Antibody variants against a Bacillota S4 domain protein

A proline on a loop running into a helix is the landmark of this site on the RNA-binding S4 domain-containing protein from a Bacillota bacterium. All structures and outcomes here are computed, so any statement about binding reflects the quality of a modelled interface, untested by experiment.

The target sequence: MTERVTEVKITTDSIALDQFLKWARVVPSGGMAKQLIQAGQVLVNGRCETKRSRRLTVGDEVEVRGLGRFYLGK

The starting antibody Fv: VH: QVQLVQSGAEVKKPGASVKLSCKASGFIPANIDISWVRQAPGQGLEWMGEILLGHGVANYAQKFQGRVTITADTSTSTAYMELSSLRSEDTAVYYCARLRSFYPSGYRPISTSIFDSWGQGTLVTVSS VL: DIQMTQSPSSLSASVGDKVTITCHASQGIDNYLAWYQQKPGKAPKPLIYAASTLQSGVPSRFSGGGSGADYTLTISSLQPEDFATYYCQQGFDDHMTFGQGTKVEIK

The two are predicted to dock like this:
Amino acid sequence: MTERVTEVKITTDSIALDQFLKWARVVPSGGMAKQLIQAGQVLVNGRCETKRSRRLTVGDEVEVRGLGRFYLGK
Amino acid sequence: QVQLVQSGAEVKKPGASVKLSCKASGFIPANIDISWVRQAPGQGLEWMGEILLGHGVANYAQKFQGRVTITADTSTSTAYMELSSLRSEDTAVYYCARLRSFYPSGYRPISTSIFDSWGQGTLVTVSS
Amino acid sequence: DIQMTQSPSSLSASVGDKVTITCHASQGIDNYLAWYQQKPGKAPKPLIYAASTLQSGVPSRFSGGGSGADYTLTISSLQPEDFATYYCQQGFDDHMTFGQGTKVEIK
């Protein structure tokens, strides 16, 4: 199965994981971002992340189960 | 554009449960977010919870935690809301609504959202 | 949860009047604020998102403003079709909430 990676450009030095999911339009609400993260549906750099406040920077990769992989660019 | 069509009116006795449906049609994004919002007669709007339809993860308003269950059937693009232990104050019109993301001009990497499509509403009457 | 308080709860106005409705949040919401118009028997209609950005198709007589915890909806010259109930809604925290509504009636 071929996995696509979508580049998502950020305009700040860093972004919280829940804010990133809203920015990338994975979810339209912070409450839904929280639920996905806390349910273990989100990987950061290949590791499951359950802290919504995890800071992300350019070069990080986020995978959302069932929705795809995202690469942070500038 | 997404269209939302809801199930028909219900009459229930106190203590019963009700399960309403909301079928999405039209151009349905894979991560569509559907909320349930109710309005008692002559009253304002009250958000109950939301579901990411294709994924099935739900988020509930604190007031309804434990009484509401929001589910989805991806094969029919339908969201459901079940409210248990009904009381007379649960008499209301129940709407489903799609929450859509937008990027406001000039903001940092923060998207915002609005309920841009609403179902027609379903009246639930709870009386003895 | 963030409480949203609208003022006034109702008002009477004439066609052509400038109408201003305020919405106070119990904490700052960083412009995660939407406005809706609702007529009797109908679902709400979106007007404004991000505190000040008009939804497509909304007439330019509608405008939104404010920041932090305090926001406004302004109708610069009230038209006959603008008599309705208006709601603000925050999308800042994990649970969305609406204001109690402001009914705008013909004088």
């Amino acid at each position: 199965m071929t996995e696509r990676v979508t580049e998502v450009k950020i305009t700040t030095d860093s972004i919280a994981l829940d804010q990133f999911l809203k920015w990338a339009r994975v979810v339209p609400s912070g409450g839904m971002a929280k639920q996905l993260i806390q349910a273990g549906q989100v990987l950061v750099n290949g590791r499951c992340e359950t802290k919504r406040s995890r800071r992300l920077t350019v070069g990080d990769e986020v995978e959302v189960r069932g929705l795809g992989r995202f690469y942070l660019g500038k | 554009q997404v269209q939302l069509v809801q199930s028909g009116a219900e009459v229930k006795k106190p203590g019963a449960s009700v399960k309403l449906s909301c079928k999405a049609s039209g151009f349905i994004p894979a991560n569509i977010d559907i909320s349930w919002v109710r309005q008692a007669p002559g009253q304002g709007l009250e958000w109950m919870g939301e579901i990411l339809l294709g994924h099935g993860v739900a988020n509930y308003a604190q007031k309804f935690q434990g009484r509401v269950t929001i589910t989805a059937d991806t094969s029919t693009s339908t969201a459901y809301m079940e409210l248990s232990s009904l009381r007379s104050e649960d008499t209301a019109v129940y709407y489903c609504a799609r929450l859509r993301s937008f990027y406001p001009s000039g903001y940092r990497p923060i998207s915002t959202s609005i309920f841009d499509s609403w179902g027609q509403g379903t009246l639930v009457t709870v009386s003895s | 949860d963030i409480q949203m308080t609208q003022s006034p709860s109702s008002l009477s106005a004439s066609v052509g009047d400038k109408v201003t409705i305020t919405c106070h949040a119990s904490q700052g919401i960083d412009n995660y604020l939407a406005w809706y118009q609702q007529k009797p028997g109908k679902a709400p209609k979106p007007l404004i998102y991000a505190a000040s950005t008009l939804q497509s198709g909304v007439p330019s007589r509608f405008s939104g403003g404010g920041s932090g915890a305090d926001y406004t909806l302004t109708i610069s010259s009230l038209q006959p079709e603008d008599f309705a109930t208006y709601y603000c809604q925050q999308g800042f925290d994990d649970h969305m909430t609406f204001g109690q509504g402001t009914k705008v009636e013909i004088k």

Numbering is sequential along each chain. Antibody residues are marked heavy or light, and unmarked residues belong to the target. The proline, Pro28, lies against heavy CDR-H1 and CDR-H3, while CDR-H2 covers Met32, Gln35 and Leu36 on the helix.

1. The first variant combines heavy p.Glu50Asp and p.Asn59His in CDR-H2. Heavy Glu50 hydrogen-bonds to Ser29 and rests on Met32, while heavy Asn59 lies against Gly31 and Gln35. Predicted binding is greatly reduced from the start, and no reliable pose emerges. Aspartate may be too short to reach Ser29, or histidine too bulky, but the effects cannot be separated.

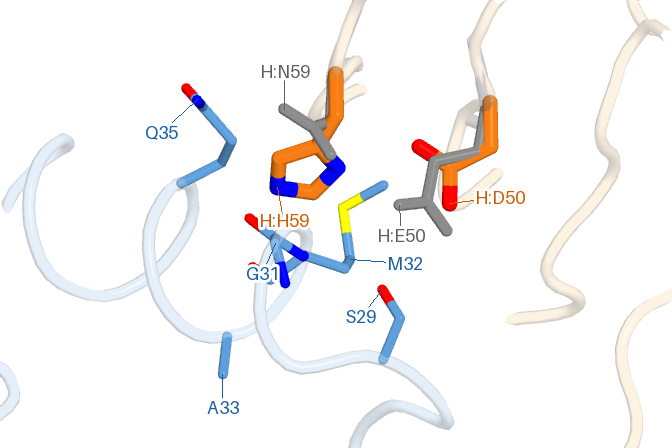
Heavy p.Glu50Asp and p.Asn59His overlaid on the earlier pose near Ser29, Met32 and Gln35, with old side chains gray, new ones orange and target residues blue. In every panel, a dashed line is a polar contact in that particular model; the text goes by what most predictions agree on, which may be fewer bonds.

2. In CDR-L3, light p.Asp93Phe and p.Asp94Phe replace an aspartate that grazes Gly31 and another that rests on it while forming salt bridges with Lys34 and Arg52. The variant scores far below the start and has no dependable placement. Exchanging acids for aromatic rings probably suits this basic patch poorly.

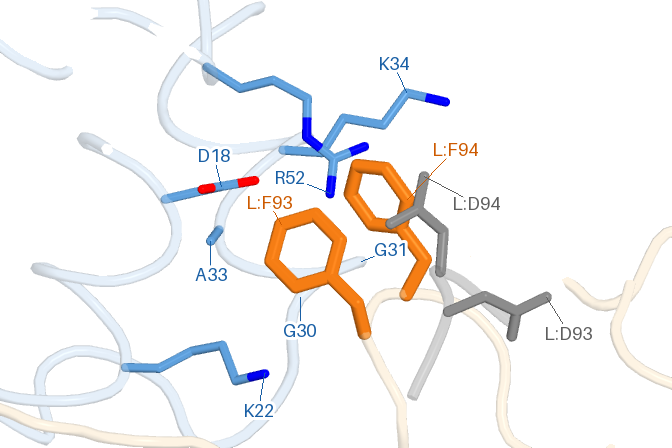
Light p.Asp93Phe and p.Asp94Phe overlaid on the earlier pose beside Gly31, Lys34 and Arg52.

3. Heavy p.Val57Ile enlarges a CDR-H2 side chain that sits on Met32, Gln35 and Leu36. This is predicted to improve binding and becomes the best design so far. Isoleucine contacts Gln35 and Leu36 but no longer Met32, so the gain may come from a better fit against the helix.

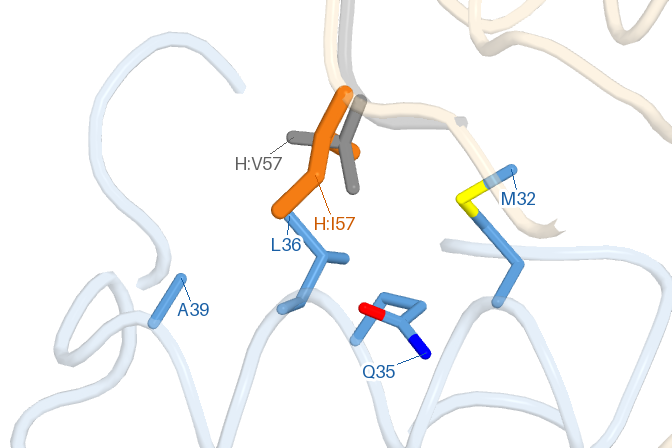
Heavy p.Val57Ile near Met32, Gln35 and Leu36.

4. Heavy p.His55Leu comes with heavy p.Ser101Phe. The CDR-H2 histidine lies against Leu36, Gln41 and Leu67, hydrogen-bonding to Gln41 and the Arg65 backbone, while the CDR-H3 serine rests on Pro28. The variant is less likely to bind, by the model. The leucine makes only glancing contact, and the phenylalanine spreads over Val26, Val27, Pro28 and Leu67. The pose shifts, and heavy Asn31 loses its hydrogen bonds to the Arg25 and Val26 backbone, perhaps because the ring wedges the partners apart.

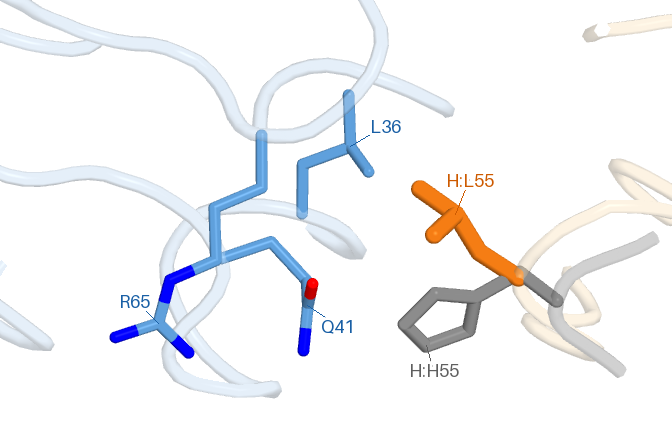
Heavy p.His55Leu near Leu36, Gln41 and Arg65, with the old binder overlaid on the new pose.

5. Heavy p.Arg100Thr in CDR-H3 and light p.Tyr32Arg in CDR-L1 alter residues that only brush Pro28 and Lys22, respectively. Predicted binding is essentially unchanged, and neither replacement is kept. The threonine stays peripheral, and the arginine brings a like charge near Lys22 without an evident net cost.

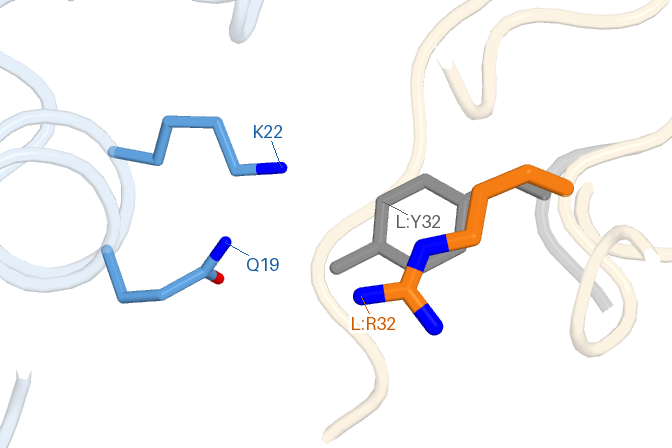
Light p.Tyr32Arg beside Gln19 and Lys22.

6. Next are heavy p.Ile57Tyr, at the contact with Gln35 and Leu36, and heavy p.Ser111Tyr, where CDR-H3 grazes Lys22. The pair is predicted to impair binding severely, leaving no trustworthy pose. Either ring could be too large for its place.

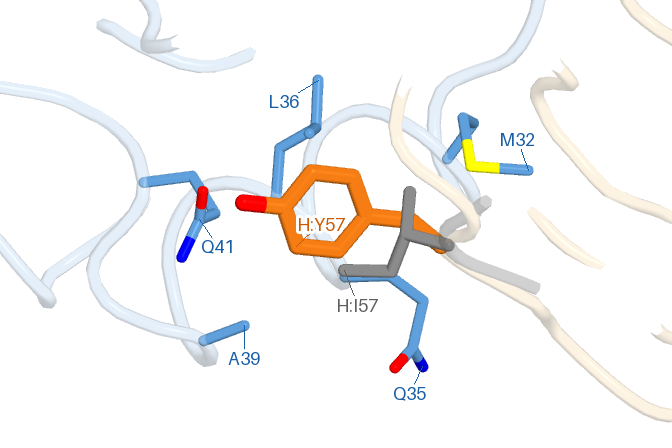
Heavy p.Ile57Tyr overlaid on the earlier pose near Met32, Gln35 and Leu36.

7. Heavy p.Ile57Leu revisits the Gln35 and Leu36 contact, alongside heavy p.Leu99Phe, which replaces a CDR-H3 leucine resting on Pro28. The variant scores below the best design so far. The new leucine additionally reaches Met32 and Ala39, and the phenylalanine reaches Ser29. These broader contacts do not explain the loss.

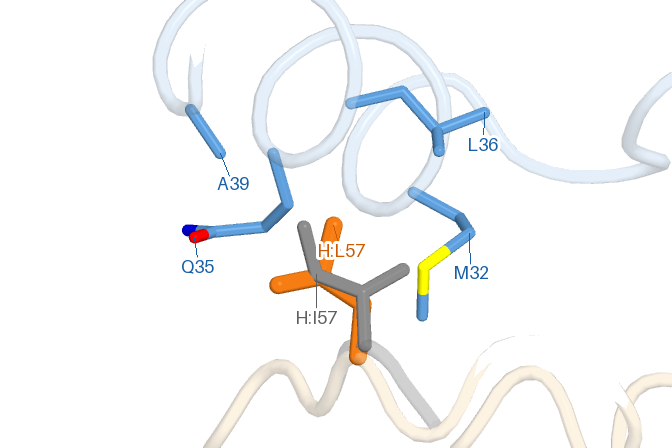
Heavy p.Ile57Leu among Met32, Gln35, Leu36 and Ala39.

8. Heavy p.Asp33Val replaces a CDR-H1 acid lying on Pro28, while heavy p.His55Leu again removes the histidine that bonds to Gln41 and the Arg65 backbone. Predicted binding is improved, and both are carried forward. Valine keeps the proline contact, leucine touches the target only lightly, and heavy Asn31 gains contact with Leu67. A nonpolar group plausibly suits the proline ring better than a carboxylate does, though neither replacement is isolated. The histidine's bonds appear dispensable here.

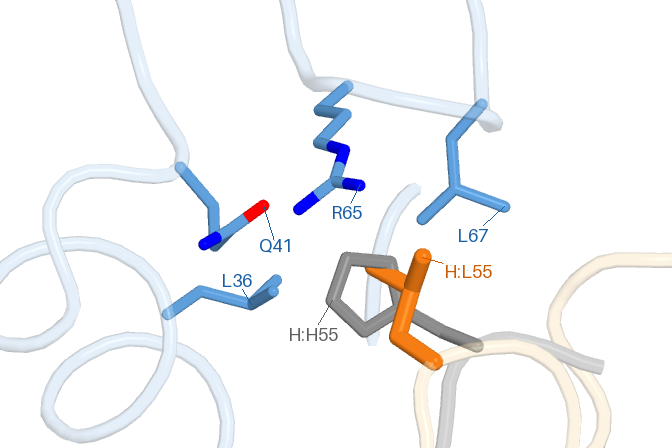
Heavy p.His55Leu near Leu36, Gln41, Arg65 and Leu67.

9. Heavy p.Glu50Tyr changes the partner of Ser29 and Met32, and light p.Gly91Thr adds a side chain where CDR-L3 skims Lys22. By the model, this variant is much less likely to bind, and its pose is uncertain. As in variant 1, losing the glutamate is a plausible cause, but again it is not the only change.

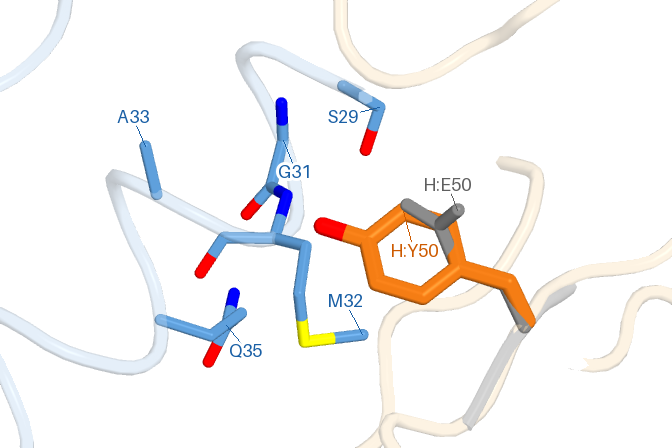
Heavy p.Glu50Tyr overlaid on the earlier pose beside Ser29, Gly31 and Met32.

10. Heavy p.Ser101Thr adds a methyl group to a residue lying against Arg25 and Pro28. It is predicted to impair binding. Threonine retains the same neighbours, so the contacts offer no explanation, although branching may be awkward so close to the target loop.

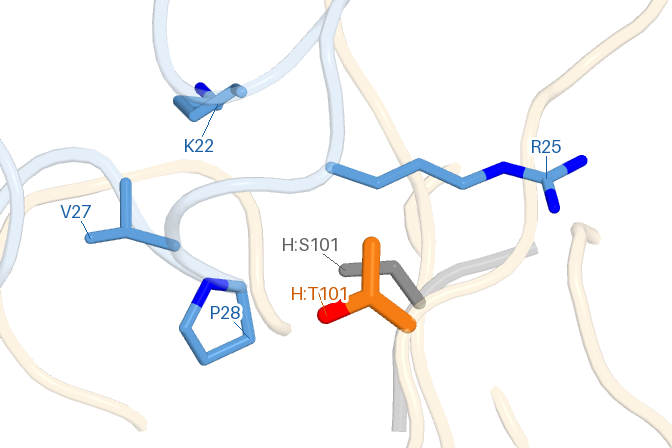
Heavy p.Ser101Thr beside Arg25, Val27 and Pro28.

11. Heavy p.Asn59Leu and p.Ser113Leu replace the asparagine on Gly31 and Gln35 and a CDR-H3 serine that hydrogen-bonds to the Pro28 backbone. Predicted binding is sharply reduced. Heavy Leu59 keeps the same partners, and the heavy Ala58 backbone gains a bond to Gln35. Heavy Leu113 presses on Pro28 and Ser29 without the serine's bond, and heavy Ser111 loses its bond to the Lys22 backbone. The added nonpolar surface probably cannot offset these polar losses.

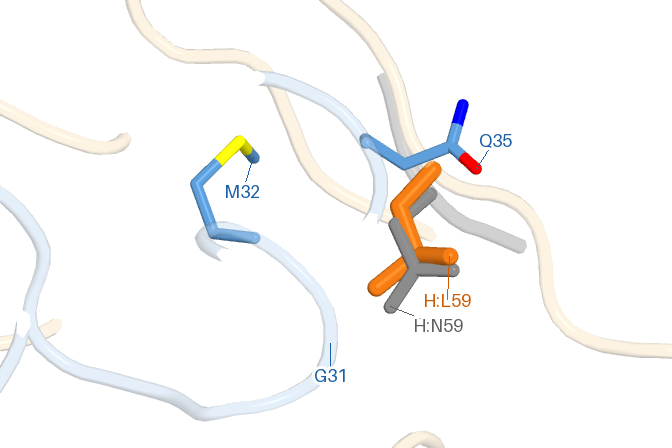
Heavy p.Asn59Leu near Gly31, Met32 and Gln35.

12. Heavy p.Arg100Ile and p.Phe102Gly change CDR-H3 residues that merely skim Pro28 and Arg25, respectively. The variant scores above the best design so far and takes its place. Both positions stay peripheral, while heavy Ser101 loses contact with Pro28 and heavy Tyr103 lets go of Trp23. The contacts do not account for the gain, which may reflect a changed loop conformation.

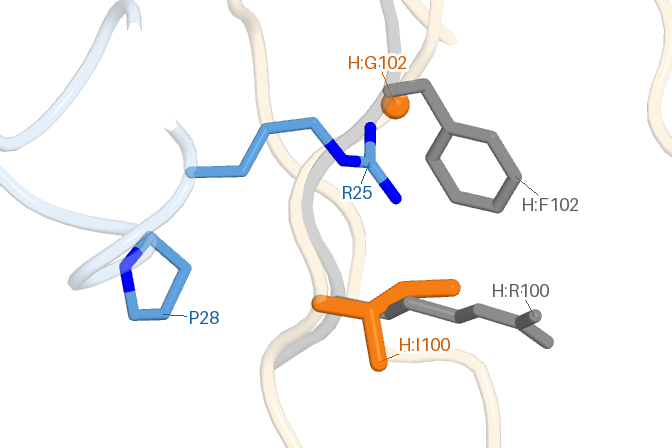
Heavy p.Arg100Ile and p.Phe102Gly near Arg25 and Pro28.

13. Heavy p.Ser101Ala and p.Pro109Asn alter the serine that lies on Arg25, bonding to it through its own backbone, and a CDR-H3 proline resting on Trp23. The model makes this variant less likely to bind. Alanine contacts Pro28 instead, while asparagine reaches Ile10 and Ile15 and hydrogen-bonds to Thr11 and Thr12. Heavy Ile57 also loses contact with Gln41, and heavy Asn59 its bond to Gln35. The new contacts seemingly fail to repay those surrendered.

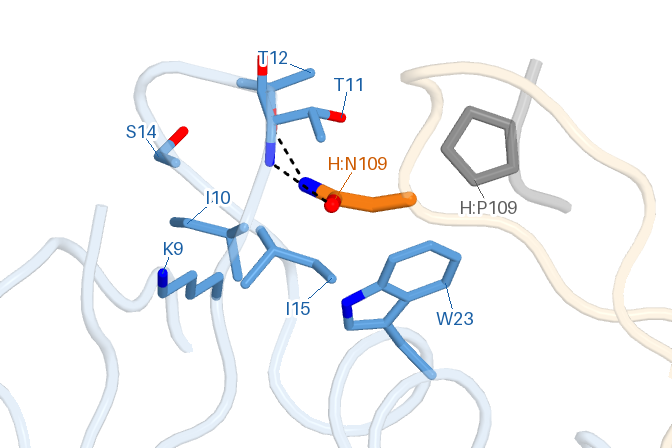
Heavy p.Pro109Asn near Thr11, Thr12, Ile15 and Trp23, with the old binder overlaid on the new pose.

14. Heavy p.Gly102Asn, at the fringe of Arg25, accompanies heavy p.Ser111Tyr, which removes a serine bonded to the Lys22 backbone. This variant scores far below the best design so far. Asparagine finds no stable partner, while tyrosine lies on Lys22 and bonds to the Trp23 backbone. Heavy Ser101 moves from Arg25 to Pro28, heavy Ser113 bonds to the Pro28 backbone, and light Asp94 regains a salt bridge with Lys34. Together with variant 6, this casts suspicion on the tyrosine without isolating it.

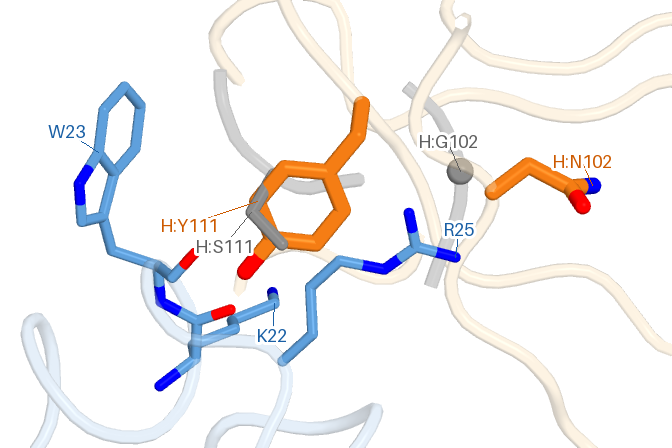
Heavy p.Ser111Tyr and p.Gly102Asn near Lys22, Trp23 and Arg25.

15. Heavy p.Ile100Leu swaps isomers at a position that only brushes Pro28. Predicted binding is greatly reduced. The leucine is equally peripheral, but heavy Ser101 releases Arg25 and heavy Ser111 loses its Lys22 bond, while heavy Val33 gains Met32 and heavy Ser113 bonds to the Pro28 backbone. Moving the branch away from the backbone may reshape CDR-H3.

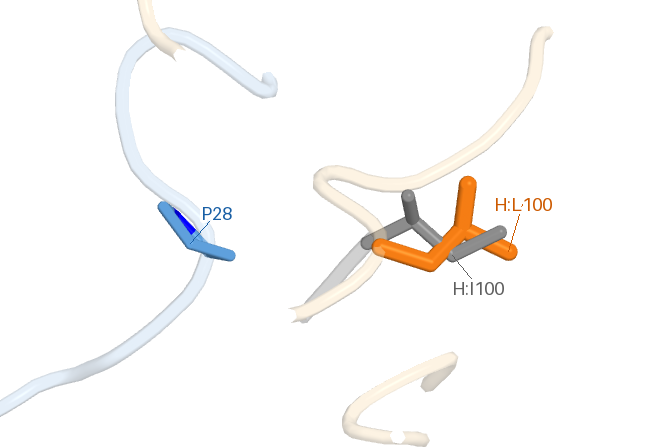
Heavy p.Ile100Leu near Pro28.

16. Heavy p.Ile100Val shortens that same residue at the edge of Pro28. The variant scores about level with the best design so far, and isoleucine stays. Valine also makes little contact, but it shares isoleucine's beta branch, which suggests that in this loop shape near the backbone matters more than size.

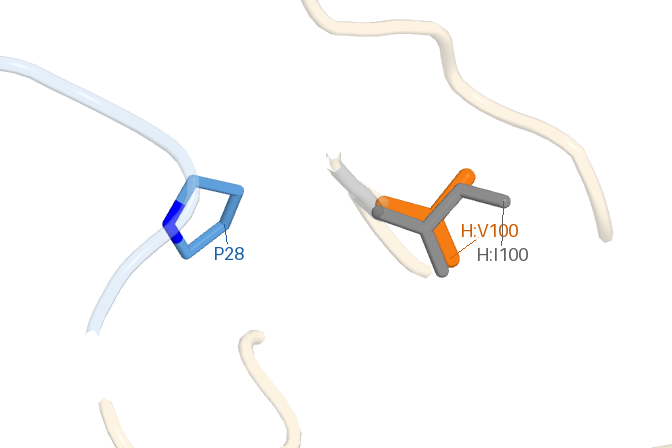
Heavy p.Ile100Val near Pro28.

17. Heavy p.Val33Glu puts an acid in place of the valine on Pro28. The replacement is predicted to impair binding. Glutamate contacts Pro28 and Met32 and hydrogen-bonds to Ser29, and nearby heavy residues gain contacts, but heavy Ser101 no longer lies against Arg25. Burying a charge beside the proline may cost more than the bond returns, consistent with variant 8.

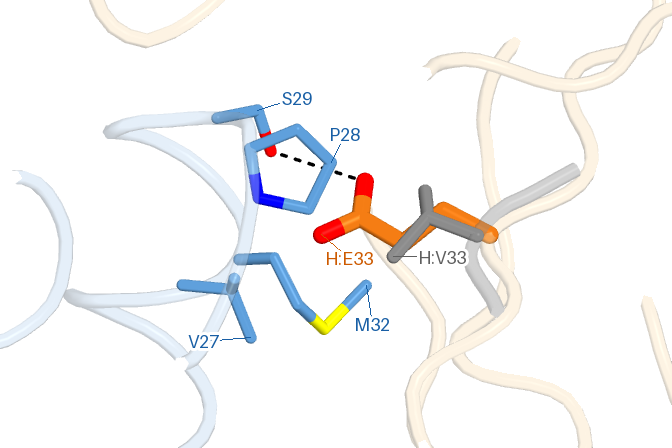
Heavy p.Val33Glu among Val27, Pro28, Ser29 and Met32.

The best design overall is variant 12, which carries heavy p.Asp33Val, p.His55Leu, p.Val57Ile, p.Arg100Ile and p.Phe102Gly with the light chain unchanged. Its modelled interface is confident, and it scores far above the start.

The final sequence: VH: QVQLVQSGAEVKKPGASVKLSCKASGFIPANIVISWVRQAPGQGLEWMGEILLGLGIANYAQKFQGRVTITADTSTSTAYMELSSLRSEDTAVYYCARLISGYPSGYRPISTSIFDSWGQGTLVTVSS VL: DIQMTQSPSSLSASVGDKVTITCHASQGIDNYLAWYQQKPGKAPKPLIYAASTLQSGVPSRFSGGGSGADYTLTISSLQPEDFATYYCQQGFDDHMTFGQGTKVEIK

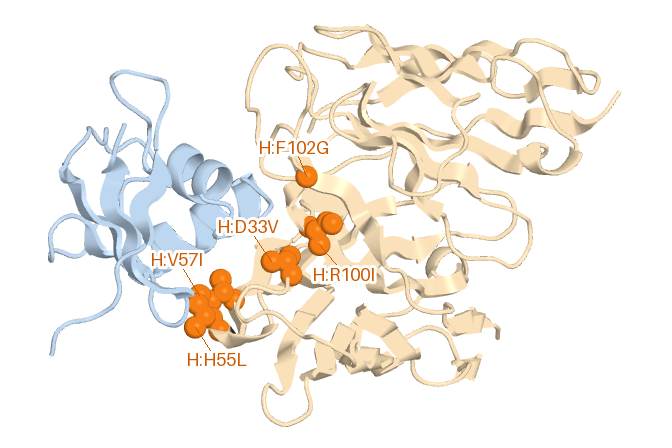
The whole final complex, with the target pale blue, the binder pale orange and side chains that differ from the start as orange spheres.

The predictions favor modest nonpolar side chains over the target's Pro28 and adjoining helix: heavy Val33 and Leu99 on the proline, heavy Leu52 on Met32 and Leu36, and heavy Ile57 against Gln35 and Gln41. Around these they favor retaining polar partners: heavy Asn31 for the Arg25 and Val26 backbone, heavy Glu50 for Ser29, heavy Asn59 for Gln35, and light Asp94 for Arg52. These rest on the modelled contacts and paired replacements, as none was changed alone.

In CDR-H3, the model prefers beta-branched isoleucine or valine over leucine at heavy position 100, alongside heavy Gly102. It also favors keeping the small heavy Ser101, Ser111 and Ser113, with heavy Tyr103 on Arg25 and heavy Pro109 on Trp23. The predictions argue against an acid at heavy position 33 and against new aromatic rings at the interface, although every such ring came with a second replacement. Extra contacts alone are a poor guide to predicted binding at this site.